The chemical problem at this site is how to cover exposed, greasy side chains, including a tryptophan and neighbouring isoleucines, on a short helix and loops that also present charges and backbone polar groups. The target is a bacterial FeS cluster biogenesis domain-containing protein, and the binder is an 86-residue minibinder. All structures and outcomes here are computed predictions, not laboratory measurements.

Target sequence: MSSTDKNTLNITITDAAAQHIQALMDKAPEEAVALRLGIKTTGCSGNAYDIKYVEQAVDSSVDDEVKDNGAVLYIPKIYSWMLIGMTIDFITDELGNSRFDFVNPNETGRCGCGESFTVQR

Starting binder: SNNPRAFLSKRQEREFLNVFSMFTSVIVKLRSLGQMRYVREVFAFLPREQPKLLANPGITEKEFRAFMRKMRRNLRKWQRILARLQ

Predicted complex (target, then binder):
Amino acid sequence: MSSTDKNTLNITITDAAAQHIQALMDKAPEEAVALRLGIKTTGCSGNAYDIKYVEQAVDSSVDDEVKDNGAVLYIPKIYSWMLIGMTIDFITDELGNSRFDFVNPNETGRCGCGESFTVQR
Amino acid sequence: SNNPRAFLSKRQEREFLNVFSMFTSVIVKLRSLGQMRYVREVFAFLPREQPKLLANPGITEKEFRAFMRKMRRNLRKWQRILARLQ
Repeated sequence: MSSTDKNTLNITITDAAAQHIQALMDKAPEEAVALRLGIKTTGCSGNAYDIKYVEQAVDSSVDDEVKDNGAVLYIPKIYSWMLIGMTIDFITDELGNSRFDFVNPNETGRCGCGESFTVQR
Repeated sequence: SNNPRAFLSKRQEREFLNVFSMFTSVIVKLRSLGQMRYVREVFAFLPREQPKLLANPGITEKEFRAFMRKMRRNLRKWQRILARLQ
């Protein structure tokens, strides 16, 4: 059955993020079958995000699939509402730390306390 | 293990996911209509309410039903706003 490929969540994965996602899957442990977005509540002004390998077959009843720039990422349905319009980027700073950068246009970013979760500055 | 809703029964989980899927649909529609003020209001509500469930693994069935009634009541508010906006 052909699926509708419309990205109804309007989530963008930049070229840089997509390349890193593909590299993570190329280096994945044998038991890893996909990458999923993890979401943690922080104490400051919103959520922290990370990307994790998953070992279980992806269940479409509990995850949404996002495809962009040749990368595939799974997003838990319980959090899809907060991620509409998000851009997922990948940044390497001069400290040698590389990390995904998550820009959610629906967050205001009140704290400014140096969380890994960022809003445009 | 890394499932933050693992303490929910299968029926509770499905009900929970269904309500949040409906909120997602509302947000997508409000955004497509350029109604960013209402989108921001939903984003003020949901981050406050969802953790009350997810951070309470000891939640009773009675408490779960009360939470779901609150979520559905608020969802209907946004659905009425959409209906007026077409």

In the starting model, binder helix 1 lies against target V62, K77, I78, W81 and I84, while helix 2 meets target I78, Y79, W81, M82 and N106. Every replacement is on the binder, and each mutant is compared with the parent, meaning the best design up to that point.

## Mutant 1: L46V

In the L46V variant, the binder's predicted hold on the target is weaker. Binder L46, on helix 2, rests against target W81, and with valine there the complex has no reliable modelled arrangement. Valine is still hydrophobic but a carbon smaller, so it may fall short of the indole ring. The parent keeps L46.

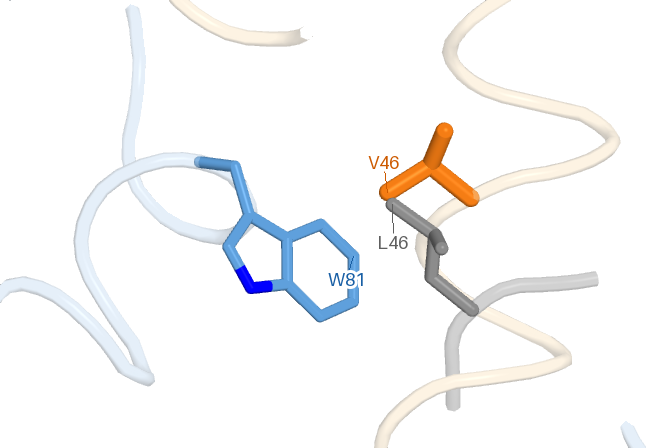
L46V beside target W81, with the old side chain in gray, the new one in orange and target residues in blue. Here and below, any dashes link polar atoms that lie close in one sampled model; only those that persist from model to model count as bonds in the text.

## Mutant 2: F16Y

As a variant of the parent, F16Y is predicted to be about equally effective. Binder position 16, on helix 1, touches target I78 with either ring. The added hydroxyl seems to be tolerated without contributing anything, and F16 stays.

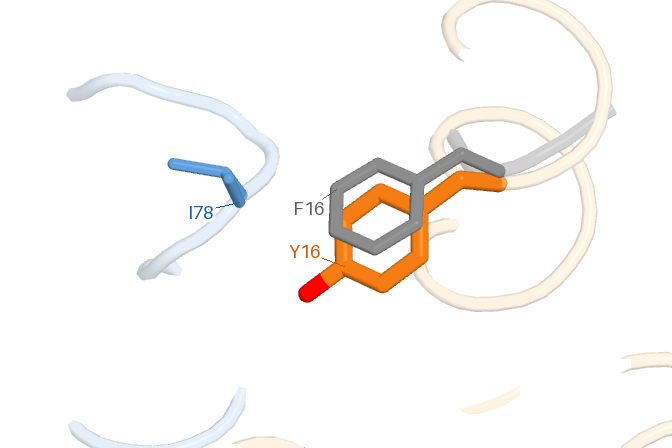
F16Y beside target I78.

## Mutant 3: L54R

With L54R on the binder, computed affinity decreases relative to the parent. Binder L54, on helix 2, leans on target Y79, whereas the arginine mutant cannot be placed with confidence. A flexible, charged side chain is probably a poor substitute for leucine's compact nonpolar surface against this ring. L54 is retained.

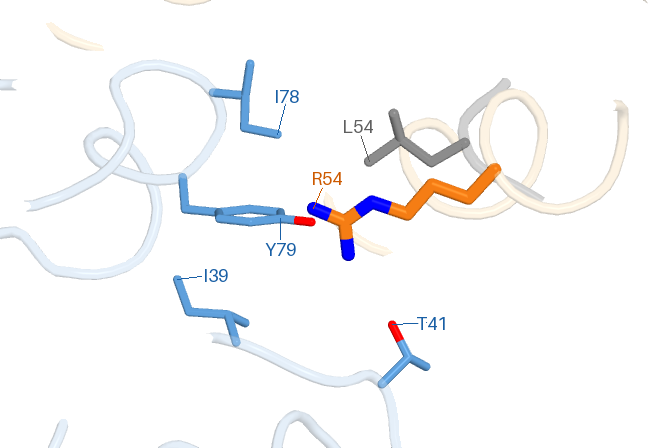
L54R overlaid on the parent's pose, with target I39, T41, I78 and Y79.

## Mutant 4: I27V and F43E

Together, I27V and F43E compromise predicted affinity. Binder I27, on helix 1, contacts target W81 and I84, while binder F43, on helix 2, covers target W81, M82 and N106. The mutant gives no dependable binding geometry. Both replacements remove nonpolar surface around the tryptophan, and one adds a negative charge, so either could be responsible. Neither is kept.

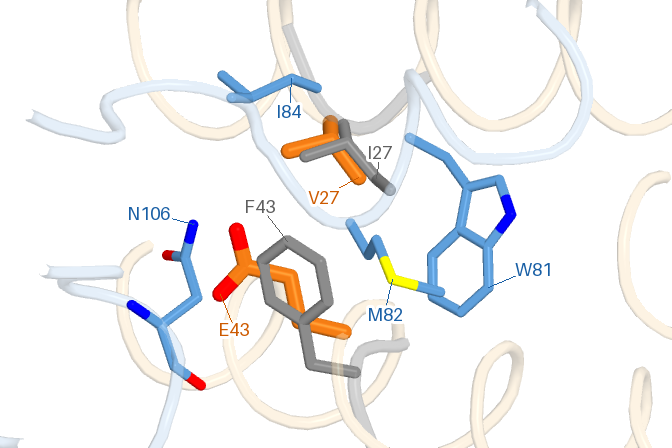
I27V and F43E overlaid on the parent's pose, with target W81, M82, I84 and N106.

## Mutant 5: F20I

In the F20I variant, the binder's modelled grip is stronger. Binder F20, on helix 1, lies against target W81, but isoleucine contacts target I78 instead. Elsewhere, binder T24, R40 and F43 pick up target S80, R121 and V119 respectively, while binder Q50 stops packing against W81.

One reading is that the phenyl ring crowds the tryptophan, and a smaller aliphatic group lets both helices settle more comfortably. This mutant becomes the parent.

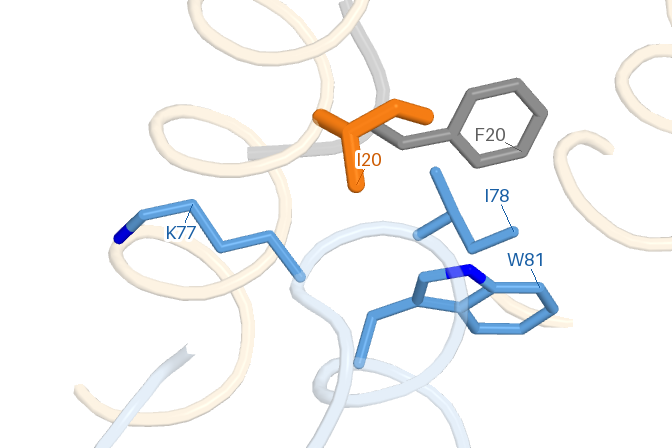
F20I with target K77, I78 and W81.

## Mutant 6: E13L

E13L is expected to bind about as well as the parent. Binder position 13, on helix 1, only grazes target V62 as either glutamate or leucine, so the new hydrophobic group probably has little to bury. Binder L17 and Q50 gain contacts with target K77 and W81 respectively, while binder R40 and F43 lose target R121 and V119. The reshuffle brings no clear benefit, and E13 stays.

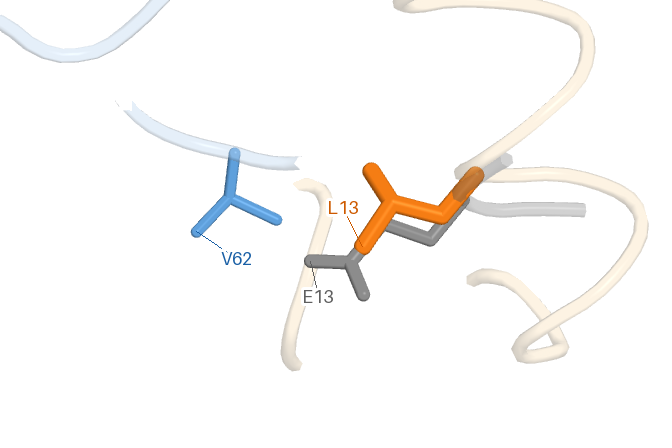
E13L near target V62.

## Mutant 7: V28S and L46Y

With V28S and L46Y on the binder, predicted affinity falls far below the parent's. Binder V28, on helix 1, normally meets target I84, and binder L46 meets target W81. No convincing complex emerges for the mutant. Serine may give up a nonpolar contact and tyrosine may be too bulky beside the indole, but their effects cannot be separated here. Both are dropped.

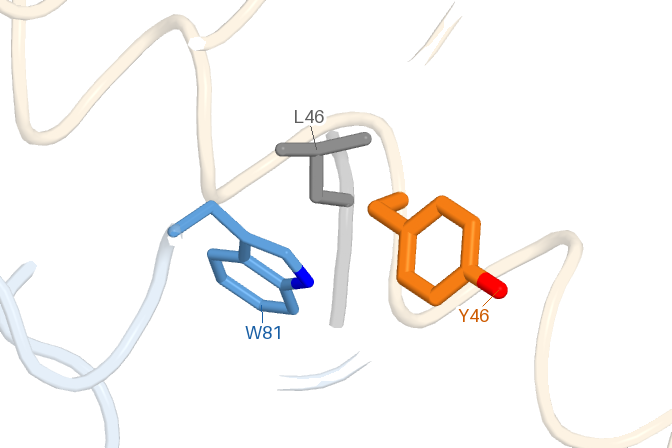
L46Y overlaid on the parent's pose, beside target W81.

## Mutant 8: L46N

The L46N replacement severely compromises computed affinity. The contact between binder L46 and target W81 gives way to an uncertain placement of the whole binder. Asparagine has roughly leucine's shape, but its amide is costly to remove from water without hydrogen-bond partners. Taken with L46V, this suggests that the position needs both reach and hydrophobicity. The parent is unchanged.

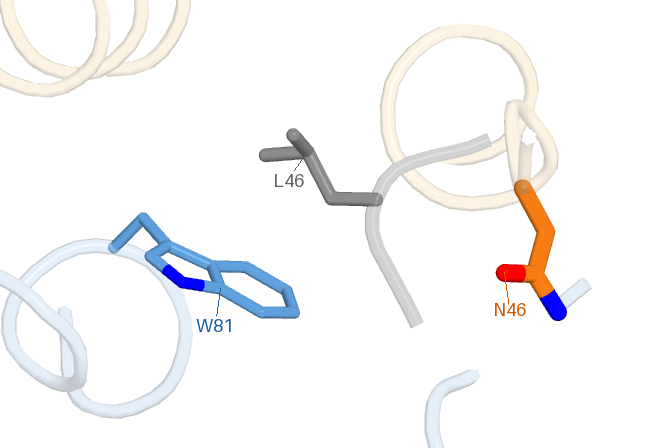
L46N overlaid on the parent's pose, beside target W81.

## Mutant 9: L17Y

In the L17Y variant, the binder's predicted hold is weaker. Binder L17, on helix 1, sits against target V62 and I78, both on loops, and the tyrosine model is too uncertain to assign new contacts. A long, flat ring may fit these aliphatic side chains less well than leucine does. L17 stays.

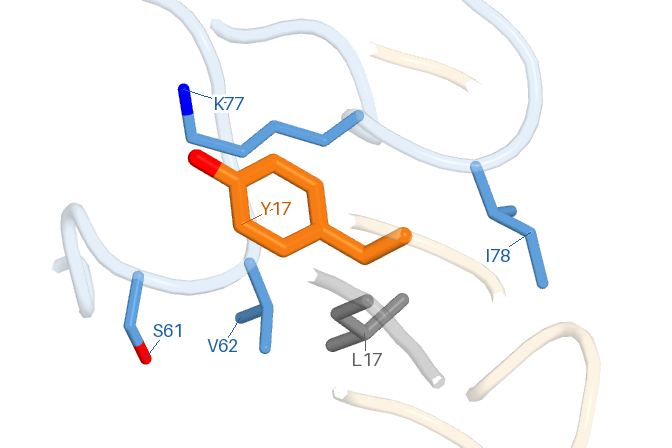
L17Y with target S61, V62, K77 and I78.

## Mutant 10: T24F

As a variant of the parent, T24F is a far weaker predicted binder. Binder T24, on helix 1, is tucked against target S80, W81 and I84, and with phenylalanine the binder finds no well-defined seat. A small residue already so closely surrounded probably leaves no room for a phenyl ring, however greasy the neighbourhood. T24 is kept.

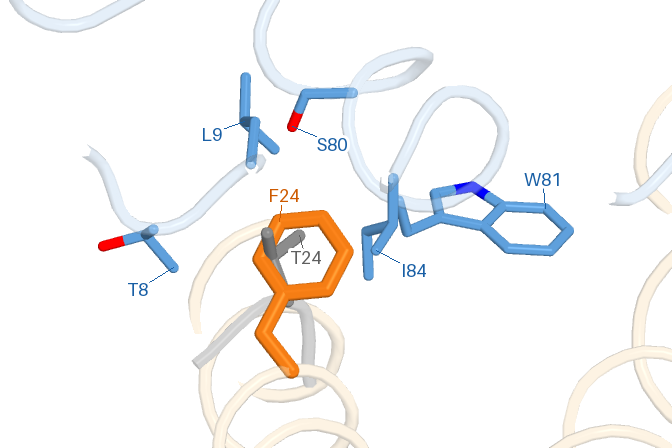
T24F with target T8, L9, S80, W81 and I84.

## Mutant 11: V28Y

With V28Y on the binder, modelled affinity decreases. Binder V28 makes a compact aliphatic contact with target I84, while the mutant's position on the target is unresolved. Tyrosine may simply be too large to lie against the target loops here. The parent keeps valine.

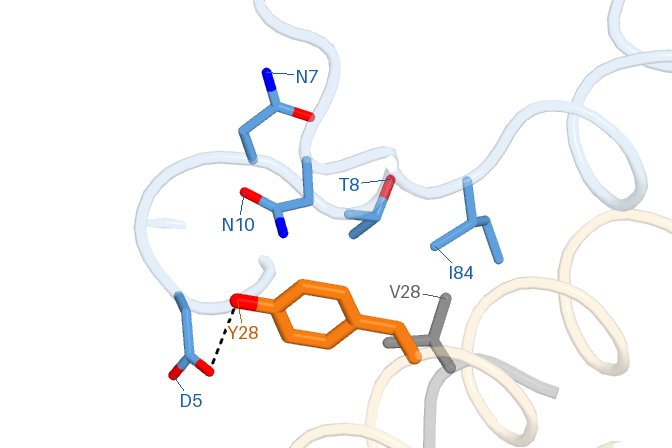
V28Y with target D5, N7, T8, N10 and I84.

## Mutant 12: F16V

The F16V replacement lowers predicted affinity. Binder F16 reaches target I78, but the valine mutant yields no trustworthy interface. Since tyrosine is tolerated here in the starting design, the likely requirement is a ring, or at least a side chain long enough to span the gap. F16 remains.

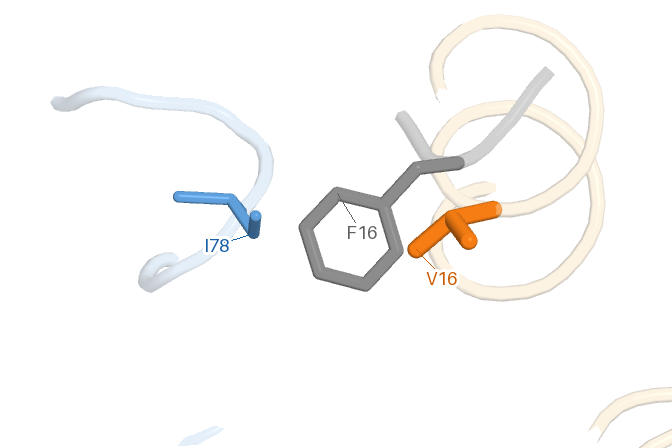
F16V beside target I78.

## Mutant 13: F43K and L46I

In the variant carrying F43K and L46I, the binder's computed hold is stronger. Binder F43 contacts target W81, N106 and V119. Lysine keeps only W81 of these, but adds a salt bridge to target E107, as suits a side chain with a hydrocarbon stem and a charged tip. Binder I46 still meets W81, preserving leucine's size and hydrophobicity.

There are losses too: binder R31 leaves target I84, binder R40 leaves target R121, and binder Q50 loses a hydrogen bond to W81. The salt bridge is a tempting explanation for the net gain, but neither replacement is tested alone. Both go into the new parent.

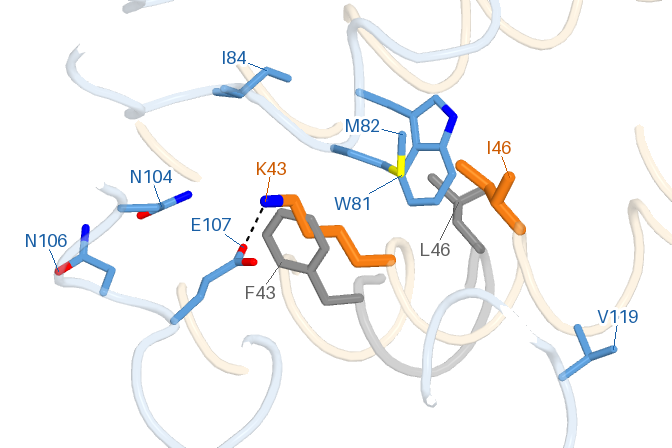
F43K and L46I with target W81, M82, I84, N104, N106, E107 and V119.

## Mutant 14: K43Q

As a variant of this parent, K43Q is predicted to be a weaker binder. Glutamine stays against target W81, hydrogen-bonds to its backbone and touches target N106, but the salt bridge to target E107 is gone. In this setting, the new contacts apparently do not repay the lost charge pair. K43 is carried forward.

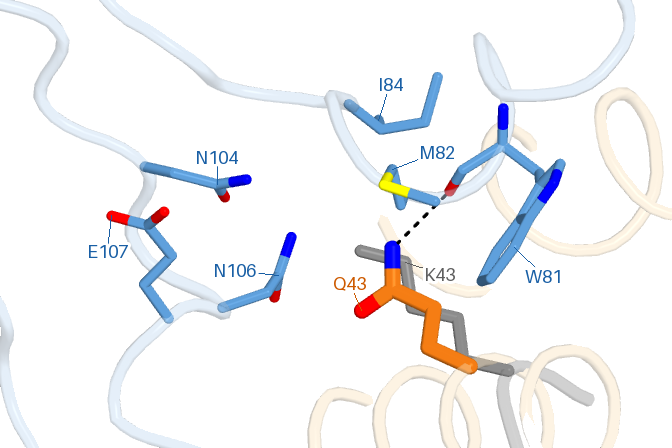
K43Q with target W81, M82, I84, N104, N106 and E107.

## Mutant 15: P47M

With P47M on the binder, predicted affinity increases relative to the parent. Binder position 47, on helix 2, contacts target W81 before and after. Around it, binder K43 gains a hydrogen bond to the backbone of target M82, and binder Q50 both touches target I78 and bonds to its backbone. Binder L17 and T24 lose contact with target I78 and S80 respectively.

Proline lacks a backbone NH and tends to distort helices, so methionine may let helix 2 reseat while offering the indole a more pliable surface. This mutant becomes the parent.

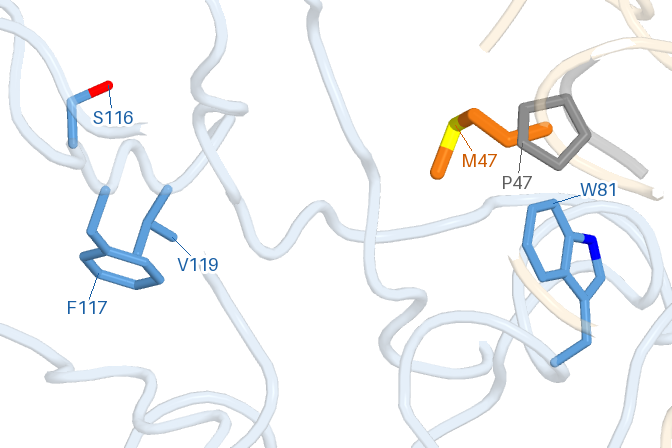
P47M with target W81, S116, F117 and V119.

## Mutant 16: K43Q alongside M47

The K43Q replacement now boosts modelled affinity. In this parent, binder K43 touches target W81 and bonds to the backbone of target M82, but shows no salt bridge to target E107. Glutamine keeps the W81 contact and bonds to that residue's backbone instead. Binder T24 regains target S80, and binder M47 reaches target F117.

The contrast with mutant 14 is instructive. With no charge pair to sacrifice, a neutral amide plausibly becomes the better partner for the target backbone, since it is cheaper to bury than lysine. Q43 joins the parent.

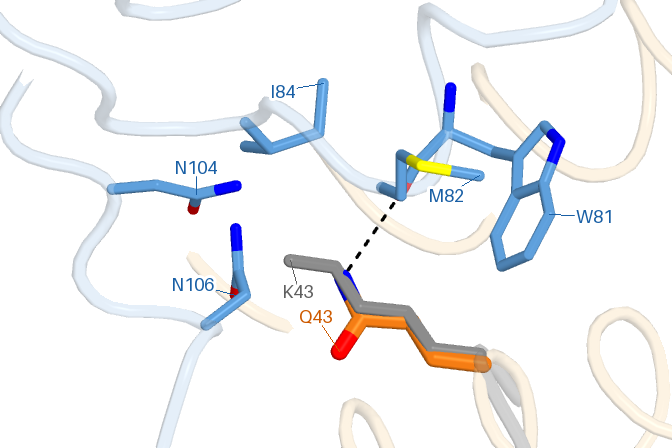
K43Q with target W81, M82, I84, N104 and N106.

## Mutant 17: V28I

In the V28I variant, the binder's predicted hold is essentially unchanged. Binder V28 now touches target L9 as well as I84, and isoleucine meets the same pair, while binder M47 loses target F117. There seems to be room for an extra carbon but no net reward for it, so V28 stays.

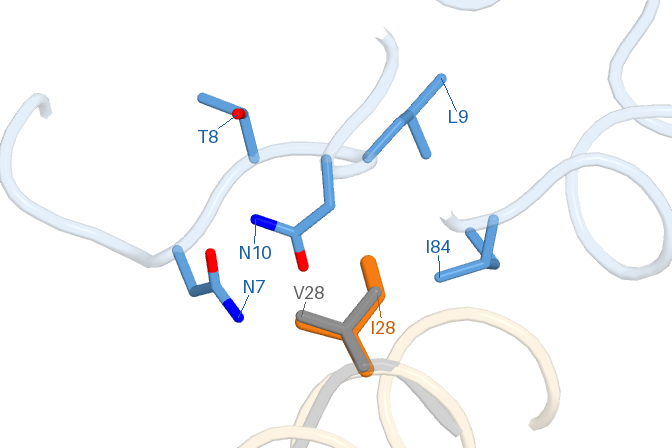
V28I with target N7, T8, L9, N10 and I84.

## Mutant 18: I46R

As a variant of the parent, I46R is expected to be a far weaker binder. Binder I46 lies against target W81, and with arginine no credible bound arrangement is found. Arginine can stack on tryptophan in other settings, but here its length and charge probably disrupt a close nonpolar fit, consistent with the other results at this position. I46 is retained.

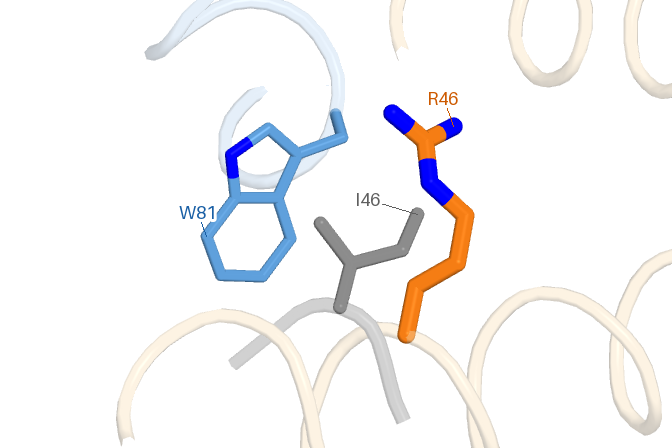
I46R beside target W81.

## The resulting design and what the target wants

The best design overall is mutant 16, which carries F20I, F43Q, L46I and P47M relative to the start. It is predicted to bind far better than the starting design, and its interface is modelled with confidence.

Final binder: SNNPRAFLSKRQEREFLNVISMFTSVIVKLRSLGQMRYVREVQAFIMREQPKLLANPGITEKEFRAFMRKMRRNLRKWQRILARLQ

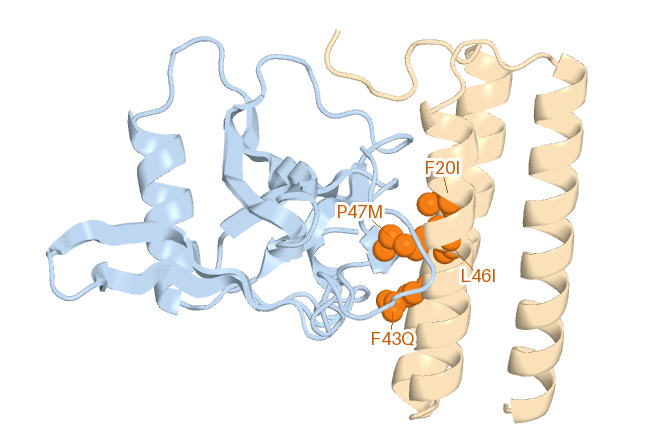
The whole final complex, with the target in pale blue, the binder in pale orange and the side chains that differ from the start as orange spheres.

The predictions favor a binder that surrounds target W81 with closely fitted, nonaromatic side chains, here T24, I27, Q43, I46 and M47. Binder position 46 suits leucine or isoleucine, position 24 suits the small threonine, and position 47 does better with methionine than proline. At binder position 43 the preference depends on context: lysine beats glutamine when it pairs with target E107, while backbone-bonding glutamine wins once M47 is present.

On the flanks, the models favor valine or isoleucine at binder position 28, against target L9 and I84. They also prefer isoleucine over phenylalanine at binder position 20, an aromatic ring at 16, and leucine at 17 and 54, although 16 and 54 are not among the final contacts. Hydrogen bonds from binder S21 to target K77 and from binder Q50 to the backbone of target I78 add polar support, though no mutant tests them.

The replacements to avoid, going by these predictions, are polar or charged groups at binder position 46, arginine at 54, bulky rings at 17, 24 or 28, and trimming 16 or 46 down to valine.